Nanobody design against an ankyrin-repeat protein from Spirurina

A lone arginine stands out on this site, a largely helical surface of an ANK_REP_REGION domain-containing protein from Spirurina, amid hydrophobic side chains and a few acidic ones. All structures and binding outcomes here were computed, and none was measured.

Target sequence: MASLKDSGGLTPLMEACDRGSTAISDLLLQFGANVALKNTDDWTAVDFLRNAISVGMVDEEDMSEAERLIRVMEDKLREGDLLY

Starting nanobody, numbered sequentially: QVQLVETGGGLVQAGGSLRLSCAASGRTSDIYSYAWFRQAPGTEREFVALIYGDGSTLYADSVKGRFVISRDNDKNMAYLQMNSLKSEDTAIYYCGALVISPGEKSGKKSTEVYWGQGTQVTVSS

This is the structural model for those sequences.
Amino acid sequence: MASLKDSGGLTPLMEACDRGSTAISDLLLQFGANVALKNTDDWTAVDFLRNAISVGMVDEEDMSEAERLIRVMEDKLREGDLLY
Amino acid sequence: QVQLVETGGGLVQAGGSLRLSCAASGRTSDIYSYAWFRQAPGTEREFVALIYGDGSTLYADSVKGRFVISRDNDKNMAYLQMNSLKSEDTAIYYCGALVISPGEKSGKKSTEVYWGQGTQVTVSS
């Protein structure tokens, strides 16, 4: 079942987060994915992962990893702000 | 343990095509996804493409419409068809395999990423 999304606004990290794929999200973060990019609705990757949690896309056995990745992404966003 | 060997790299003119192959051996039944990353001199390794077990794909914006990732699970192979090559595509291309072991009832999964040695792609003008 295809869901129409604005492909020009989603990064690979956002797409992995949107699926609730914590392992793929972690892999992309390890290799420097930019957490600050926003889609056309002003969502970052962390917003996609929080939404995936809220709608049940993240299995219970992956929840602690999802929460860890949220902290990682939020820390990186805060570090970017401090560089101003 | 999973071992990965990339082949198919080489020298090609801009606008040309190459097809990279990634042969997996070892505990290949646990492979969840294959990925291609690349590293040009003086840069960090960057994401190129990934294919999930269900066939869904992800691409970096820089390669969308030009590169196609695929997999053949019977042969434990992943492929990267690279078309309309540009000089900016020059890099060592690494195949990665993400292995996710099934979780126990406690909800803990084990994940590991295995990498090949890389294959050089050089695009000349």

In the starting model, the binder's Asp54 and Ser56 held the target's Arg19. Binder residues Tyr32, Leu50, Tyr52 and Leu98 surrounded the target's Ile24, while framework residues Phe37, Arg45, Phe47 and Trp115 covered its Pro12, Leu27, Leu28 and Phe31. The binder's Lys109 paired with the target's Glu61 and Asp62.

Each candidate was built on, and compared with, the incumbent, the best design so far. Mutated residues always belong to the binder, and their contact partners to the target.

1. L58V shortened a CDR2 leucine that rested against Glu15, and G107Y enlarged a CDR3 glycine that grazed Glu61. Flag on the pair: possible large affinity loss, as predicted. No reliable pose emerged. Reduced reach at 58 or reduced loop flexibility at 107 could have been responsible.

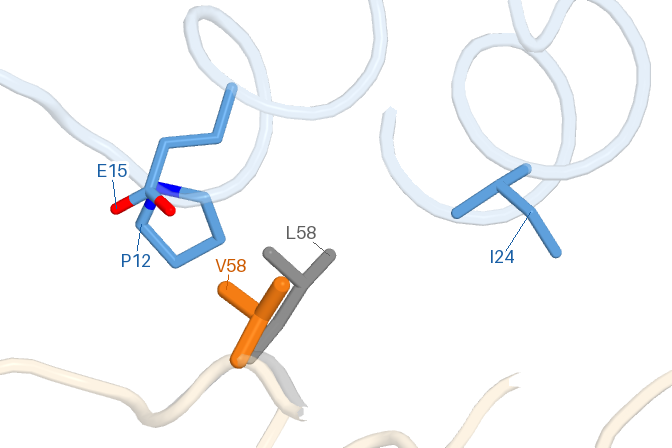
L58V overlaid on the earlier pose near Pro12, Glu15 and Ile24, with the old side chain gray, the new one orange and target residues blue. Dashes in these pictures mark polar contacts in a single prediction; the text goes by what most predictions agree on, which may be fewer bonds.

2. L98T replaced a CDR3 leucine lying against Ile24, and T111D a threonine that brushed Ala23. For this variant, the predicted strength of binding shrank. Its placement was uncertain, but both mutations brought polarity toward a nonpolar surface, a plausible cost.

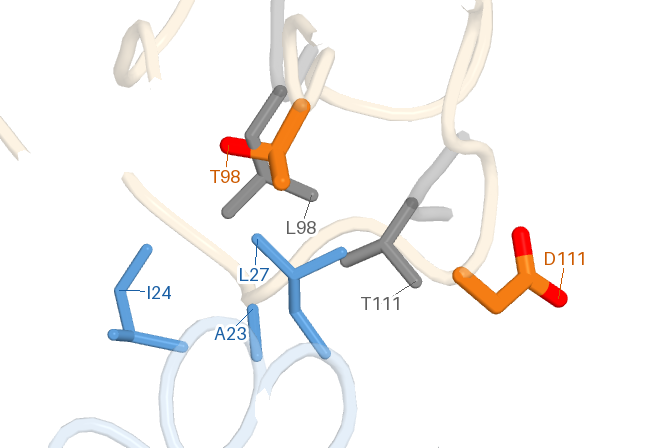
L98T and T111D near Ala23, Ile24 and Leu27.

3. L50S and Y52F altered two CDR2 residues touching Ile24, of which Tyr52 also met Arg19. Our calculations indicated that the pair strongly disfavored complex formation. With no dependable pose, this candidate alone could not distinguish the loss of leucine's bulk from that of tyrosine's hydroxyl.

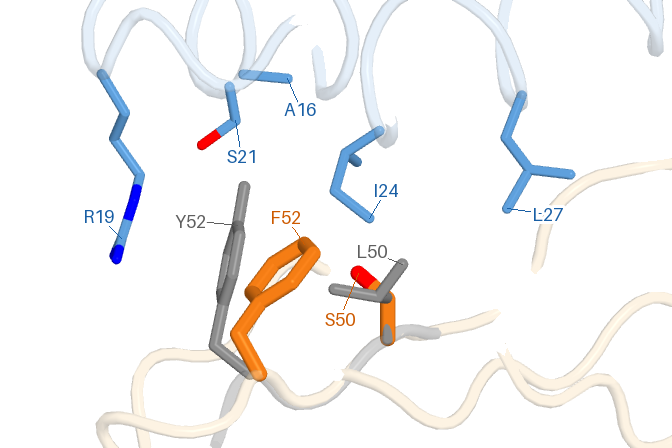
Y52F and L50S overlaid on the earlier pose near Arg19, Ser21, Ile24 and Leu27.

4. T111P put proline in place of the threonine at the edge of Ala23. Predicted affinity after T111P: sharply reduced. The complex could not be modelled with confidence. So faint a contact hardly explained the loss, and proline may instead have distorted the CDR3 backbone.

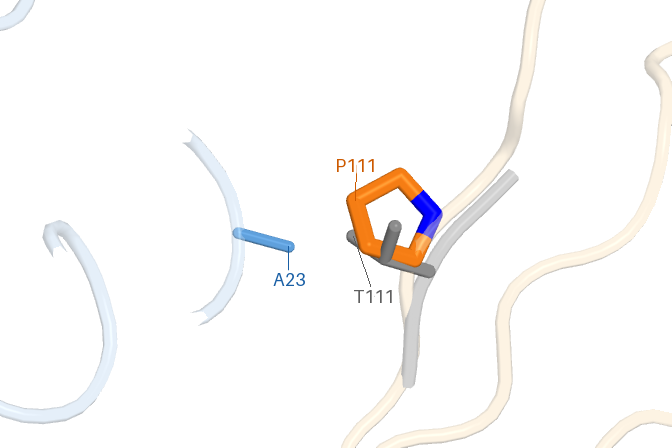
T111P beside Ala23.

5. L50S, now alone, removed the leucine against Ile24. Flag on L50S: a large predicted affinity loss. Again no credible pose formed. Serine probably left Ile24 poorly covered, and this mutation was enough to account for candidate 3.

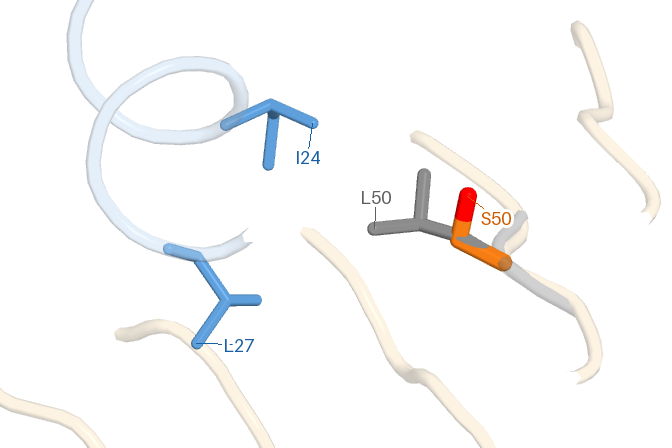
L50S overlaid on the earlier pose near Ile24 and Leu27.

6. K108E reversed the charge of a CDR3 lysine with no lasting target contact. For this variant, the computed strength of binding fell. Glu108 just reached Glu61, suggesting repulsion from the acidic patch.

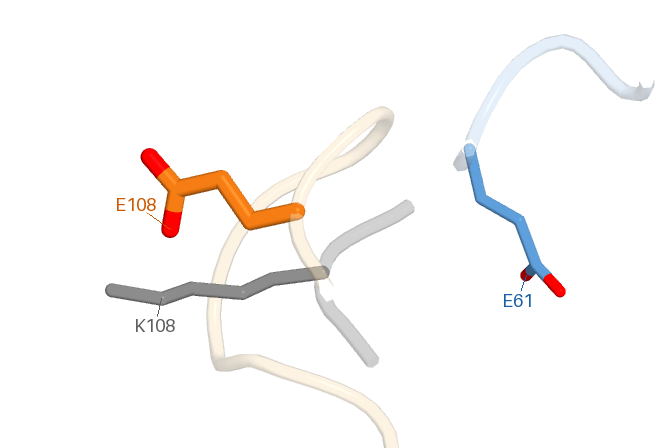
K108E near Glu61.

7. L58I reshaped the leucine against Glu15, and V113Q replaced a CDR3 valine against Leu27. Our calculations indicated that the pair favored complex formation, and it became the incumbent. Ile58 spread across Pro12, Glu15 and Ala16, while Gln113 kept Leu27 and hydrogen-bonded to Gln30. Either addition may have outweighed Leu98's lost contact with Ile24.

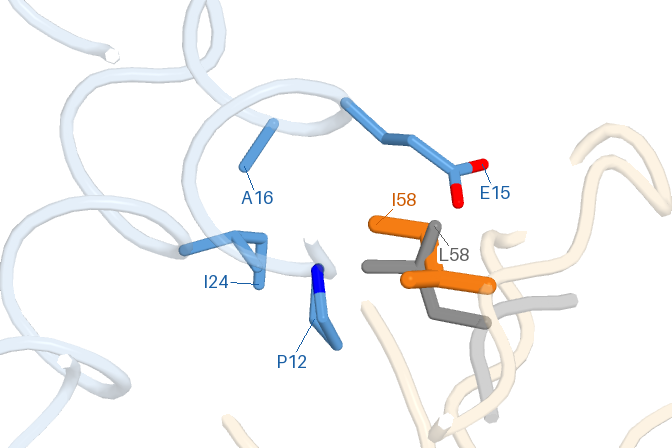
L58I against Pro12, Glu15, Ala16 and Ile24.

8. S56R replaced the serine hydrogen-bonded to Arg19, and I100H a CDR3 isoleucine resting on Ala23. Predicted affinity after both: reduced. Arg56 set a positive charge beside Arg19, His100 held no stable contact, and the binder's Lys64 lost a salt bridge to Glu15. Repulsion and lost packing likely outweighed the contacts that Leu98 and Thr111 gained.

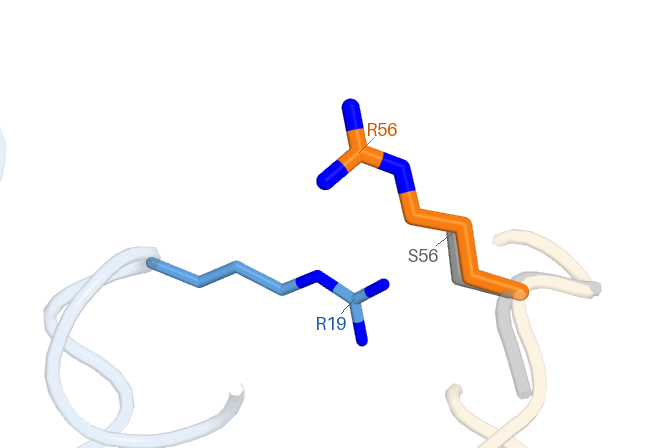
S56R beside Arg19.

9. G103M enlarged a CDR3 glycine with no regular partner, and Q113H replaced the glutamine meeting Leu27 and Gln30. Flag on the pair: a steep drop in modelled affinity. No trustworthy pose was found. Histidine may have missed the hydrogen bond, or the loop may have needed its glycine.

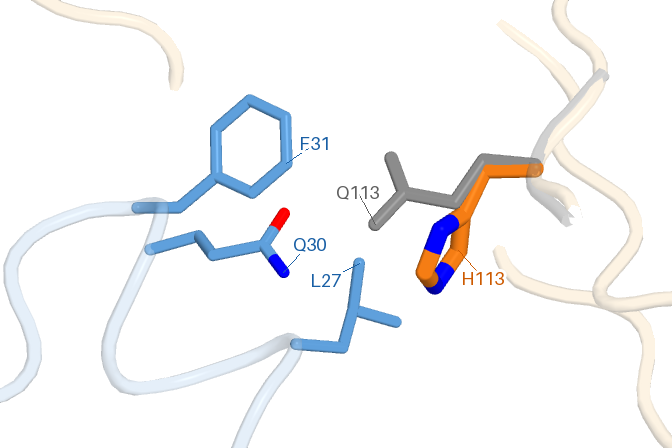
Q113H overlaid on the earlier pose near Leu27, Gln30 and Phe31.

10. G107S added a small side chain where glycine skimmed Glu61. For this variant, the predicted strength of binding persisted, and the incumbent stayed. Ser107 made no consistent contact, and a new hydrogen bond from the binder's Lys108 to the target's Ser64 brought no evident net benefit.

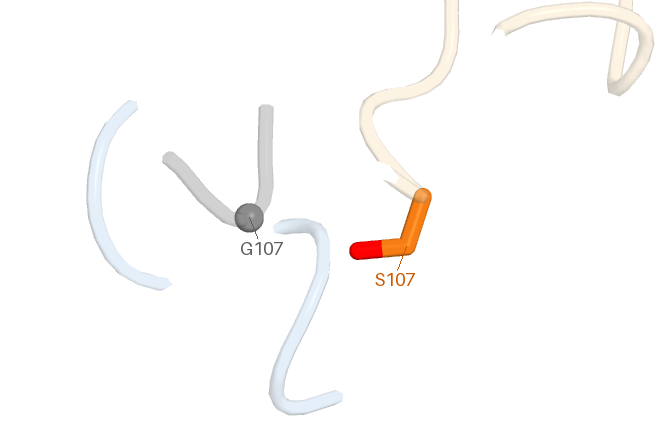
G107S with the old binder overlaid on the new pose, and no target residue close enough to draw.

11. Y59N replaced a CDR2 tyrosine grazing Pro12 and Glu15, and T111M the threonine brushing Ala23. Our calculations indicated that the pair disfavored complex formation. Met111 settled against Ala23, and Asn59 retained only a faint touch on Pro12. These small changes did not clearly explain the decline.

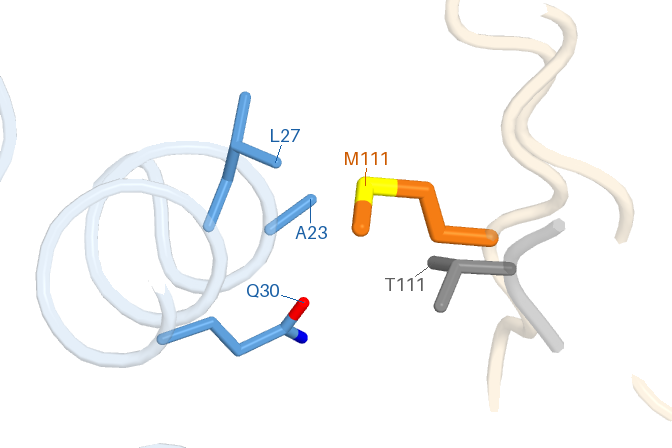
T111M near Ala23, Leu27 and Gln30.

12. Y59D changed the same tyrosine, and L98N the leucine that now lay against Leu27. Expected affinity after both: greatly reduced. The pose was unresolved. An acid near Glu15 and an amide facing hydrophobic residues were both plausible liabilities.

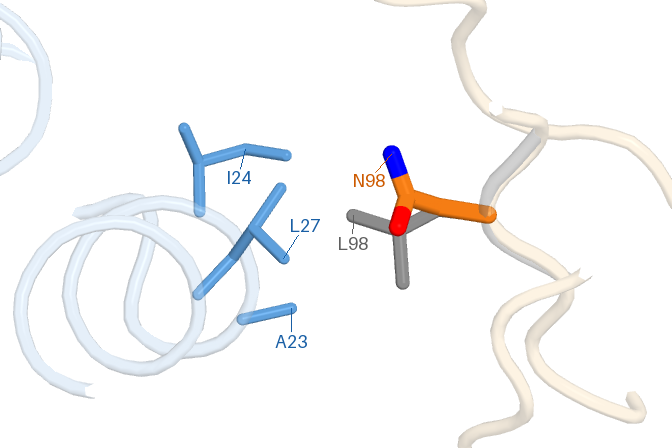
L98N overlaid on the earlier pose near Ala23, Ile24 and Leu27.

13. S106F enlarged a CDR3 serine that made no sustained contact. Flag on S106F: a predicted affinity loss. Phe106 found no partner either, so the contacts offered no explanation.

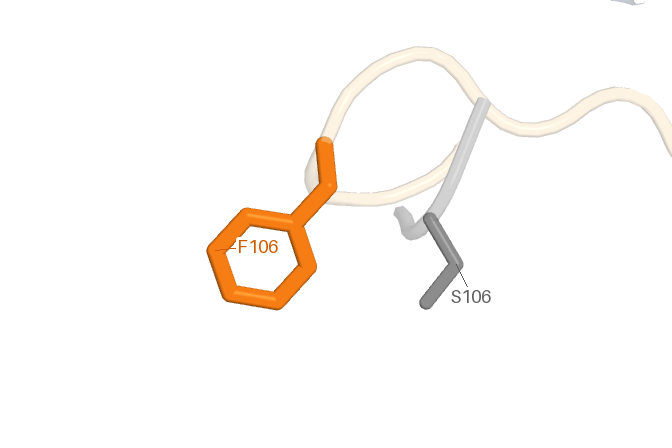
S106F with the old binder overlaid on the new pose, and no target residue within drawing range.

14. D54R reversed the aspartate salt-bridged to Arg19, and L98I reshaped the leucine against Leu27. For this variant, the predicted strength of binding shrank drastically. No convincing pose remained. Turning attraction to Arg19 into repulsion was the likelier cause, though it was not isolated.

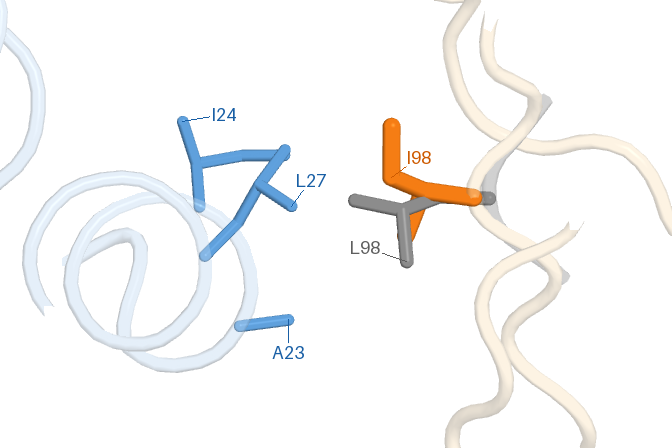
L98I near Ala23, Ile24 and Leu27.

15. P102R replaced a CDR3 proline that had no steady partner. Our calculations indicated that P102R favored complex formation, and it became the incumbent. Arg102 formed a salt bridge with Glu61. Together with K108E, this suggested that the acidic patch rewarded positive charge.

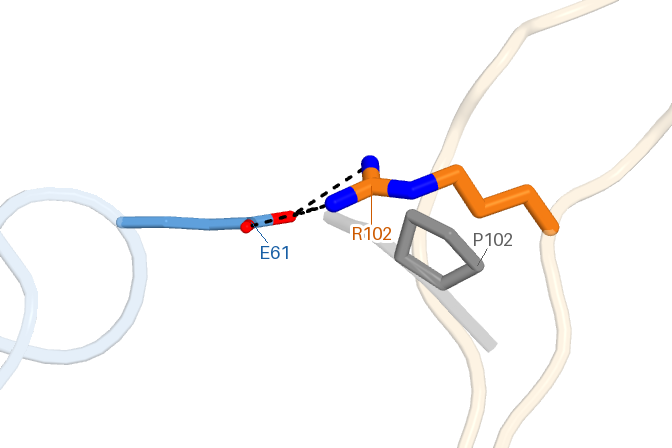
P102R near Glu61, with the old binder overlaid on the new pose.

16. S56A removed the hydroxyl hydrogen-bonded to Arg19. Predicted affinity after S56A: essentially unchanged, and the mutation was not kept. Ala56 only brushed Arg19, so the bond seemed dispensable, perhaps because Asp54 still supplied a countercharge.

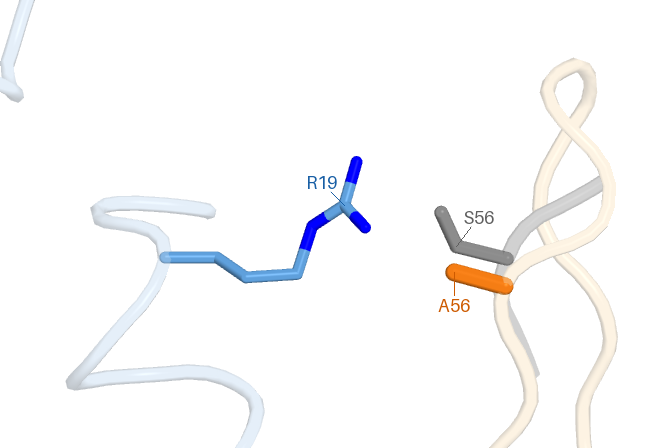
S56A beside Arg19.

17. Y52E replaced the tyrosine covering Arg19, Ser21 and Ile24. Flag on Y52E: little or no predicted effect on affinity, so the incumbent stood. Glu52 kept Ile24 and salt-bridged to Arg19, which also gained contacts with the binder's Thr57 backbone and Ile58. Asp54 and Ser56 lost their bonds to Arg19, so one arrangement apparently just replaced another.

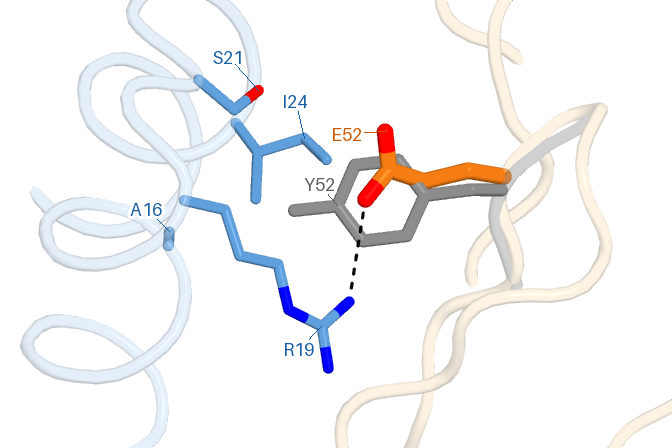
Y52E among Ala16, Arg19, Ser21 and Ile24.

18. I58N replaced the isoleucine spanning Pro12, Glu15 and Ala16, and R102F the arginine paired with Glu61. For this variant, the computed strength of binding fell steeply. Asn58 kept Pro12 and hydrogen-bonded to Glu15 but left Ala16, and Phe102 merely grazed Glu61. The binder's Lys64 also lost Glu15. Forfeiting both salt bridges probably outweighed the packing gained elsewhere.

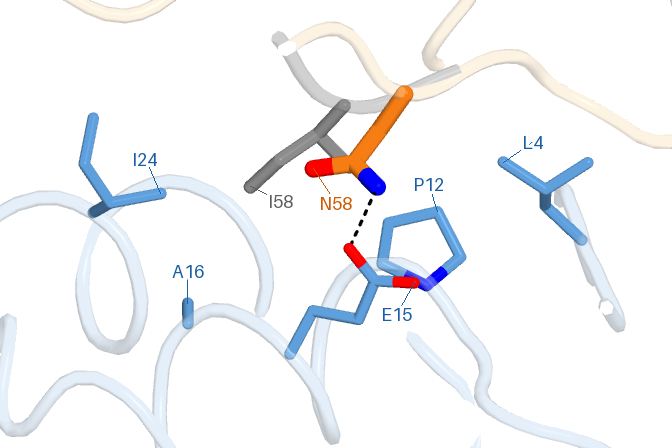
I58N near Pro12, Glu15, Ala16 and Ile24.

19. Y52F took the hydroxyl off the ring covering Arg19, Ser21 and Ile24, and L98V shortened the leucine that by then lay against Ala23. Our calculations indicated that the pair favored complex formation, and it became the incumbent. Phe52 kept all three partners, Val98 met Ile24, and Trp115 gained Leu27. A closer hydrophobic fit seemed likely, though neither mutation was tested alone.

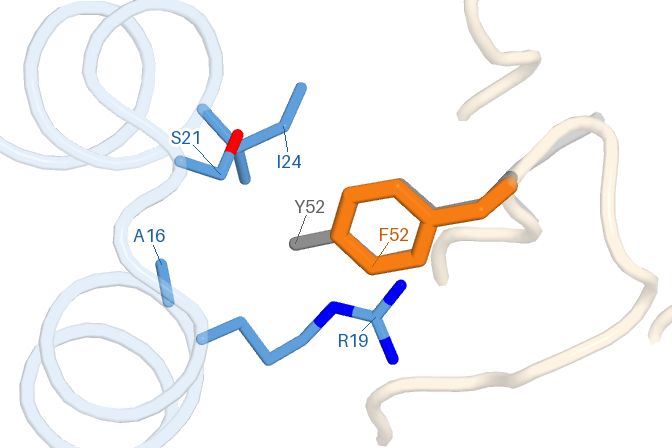
Y52F among Ala16, Arg19, Ser21 and Ile24.

Candidate 19 was the best overall. It carried Y52F, L58I, L98V, P102R and V113Q, and was predicted to bind far better than the start, with a confidently modelled interface.

Final sequence: QVQLVETGGGLVQAGGSLRLSCAASGRTSDIYSYAWFRQAPGTEREFVALIFGDGSTIYADSVKGRFVISRDNDKNMAYLQMNSLKSEDTAIYYCGAVVISRGEKSGKKSTEQYWGQGTQVTVSS

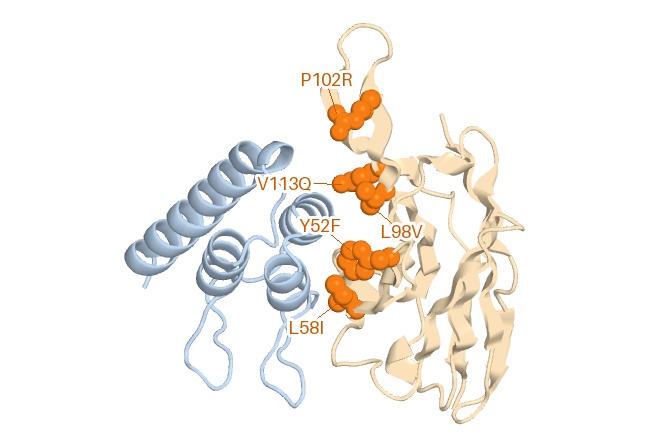
The final complex, with the target pale blue, the binder pale orange and side chains that differ from the start as orange spheres.

The predictions favored hydrophobic cover for the target's Ile24, supplied by the binder's Tyr32, Leu50, Phe52 and Val98. The framework's Phe37, Arg45, Phe47 and Trp115 covered Pro12, Leu27, Leu28 and Phe31, but were never varied. Isoleucine at 58 suited the surface around Pro12 and Ala16, and glutamine at 113 suited Leu27 and Gln30, although those two arrived together.

Around that core, the predictions favored complementary charge. The target's Arg19 was served by an acid at 54 or, about equally, at 52, while the Ser56 hydrogen bond was optional. The target's Glu61 and Asp62 were matched by Arg102 and Lys109, and its Glu15 by the binder's Lys64.

The clearest mutations to avoid, each unfavorable alone in the calculations, were serine at 50, proline at 111, glutamate at 108 and phenylalanine at 106. Arginine near the target's Arg19 and polar residues at 98 also accompanied predicted losses, though only in paired mutations.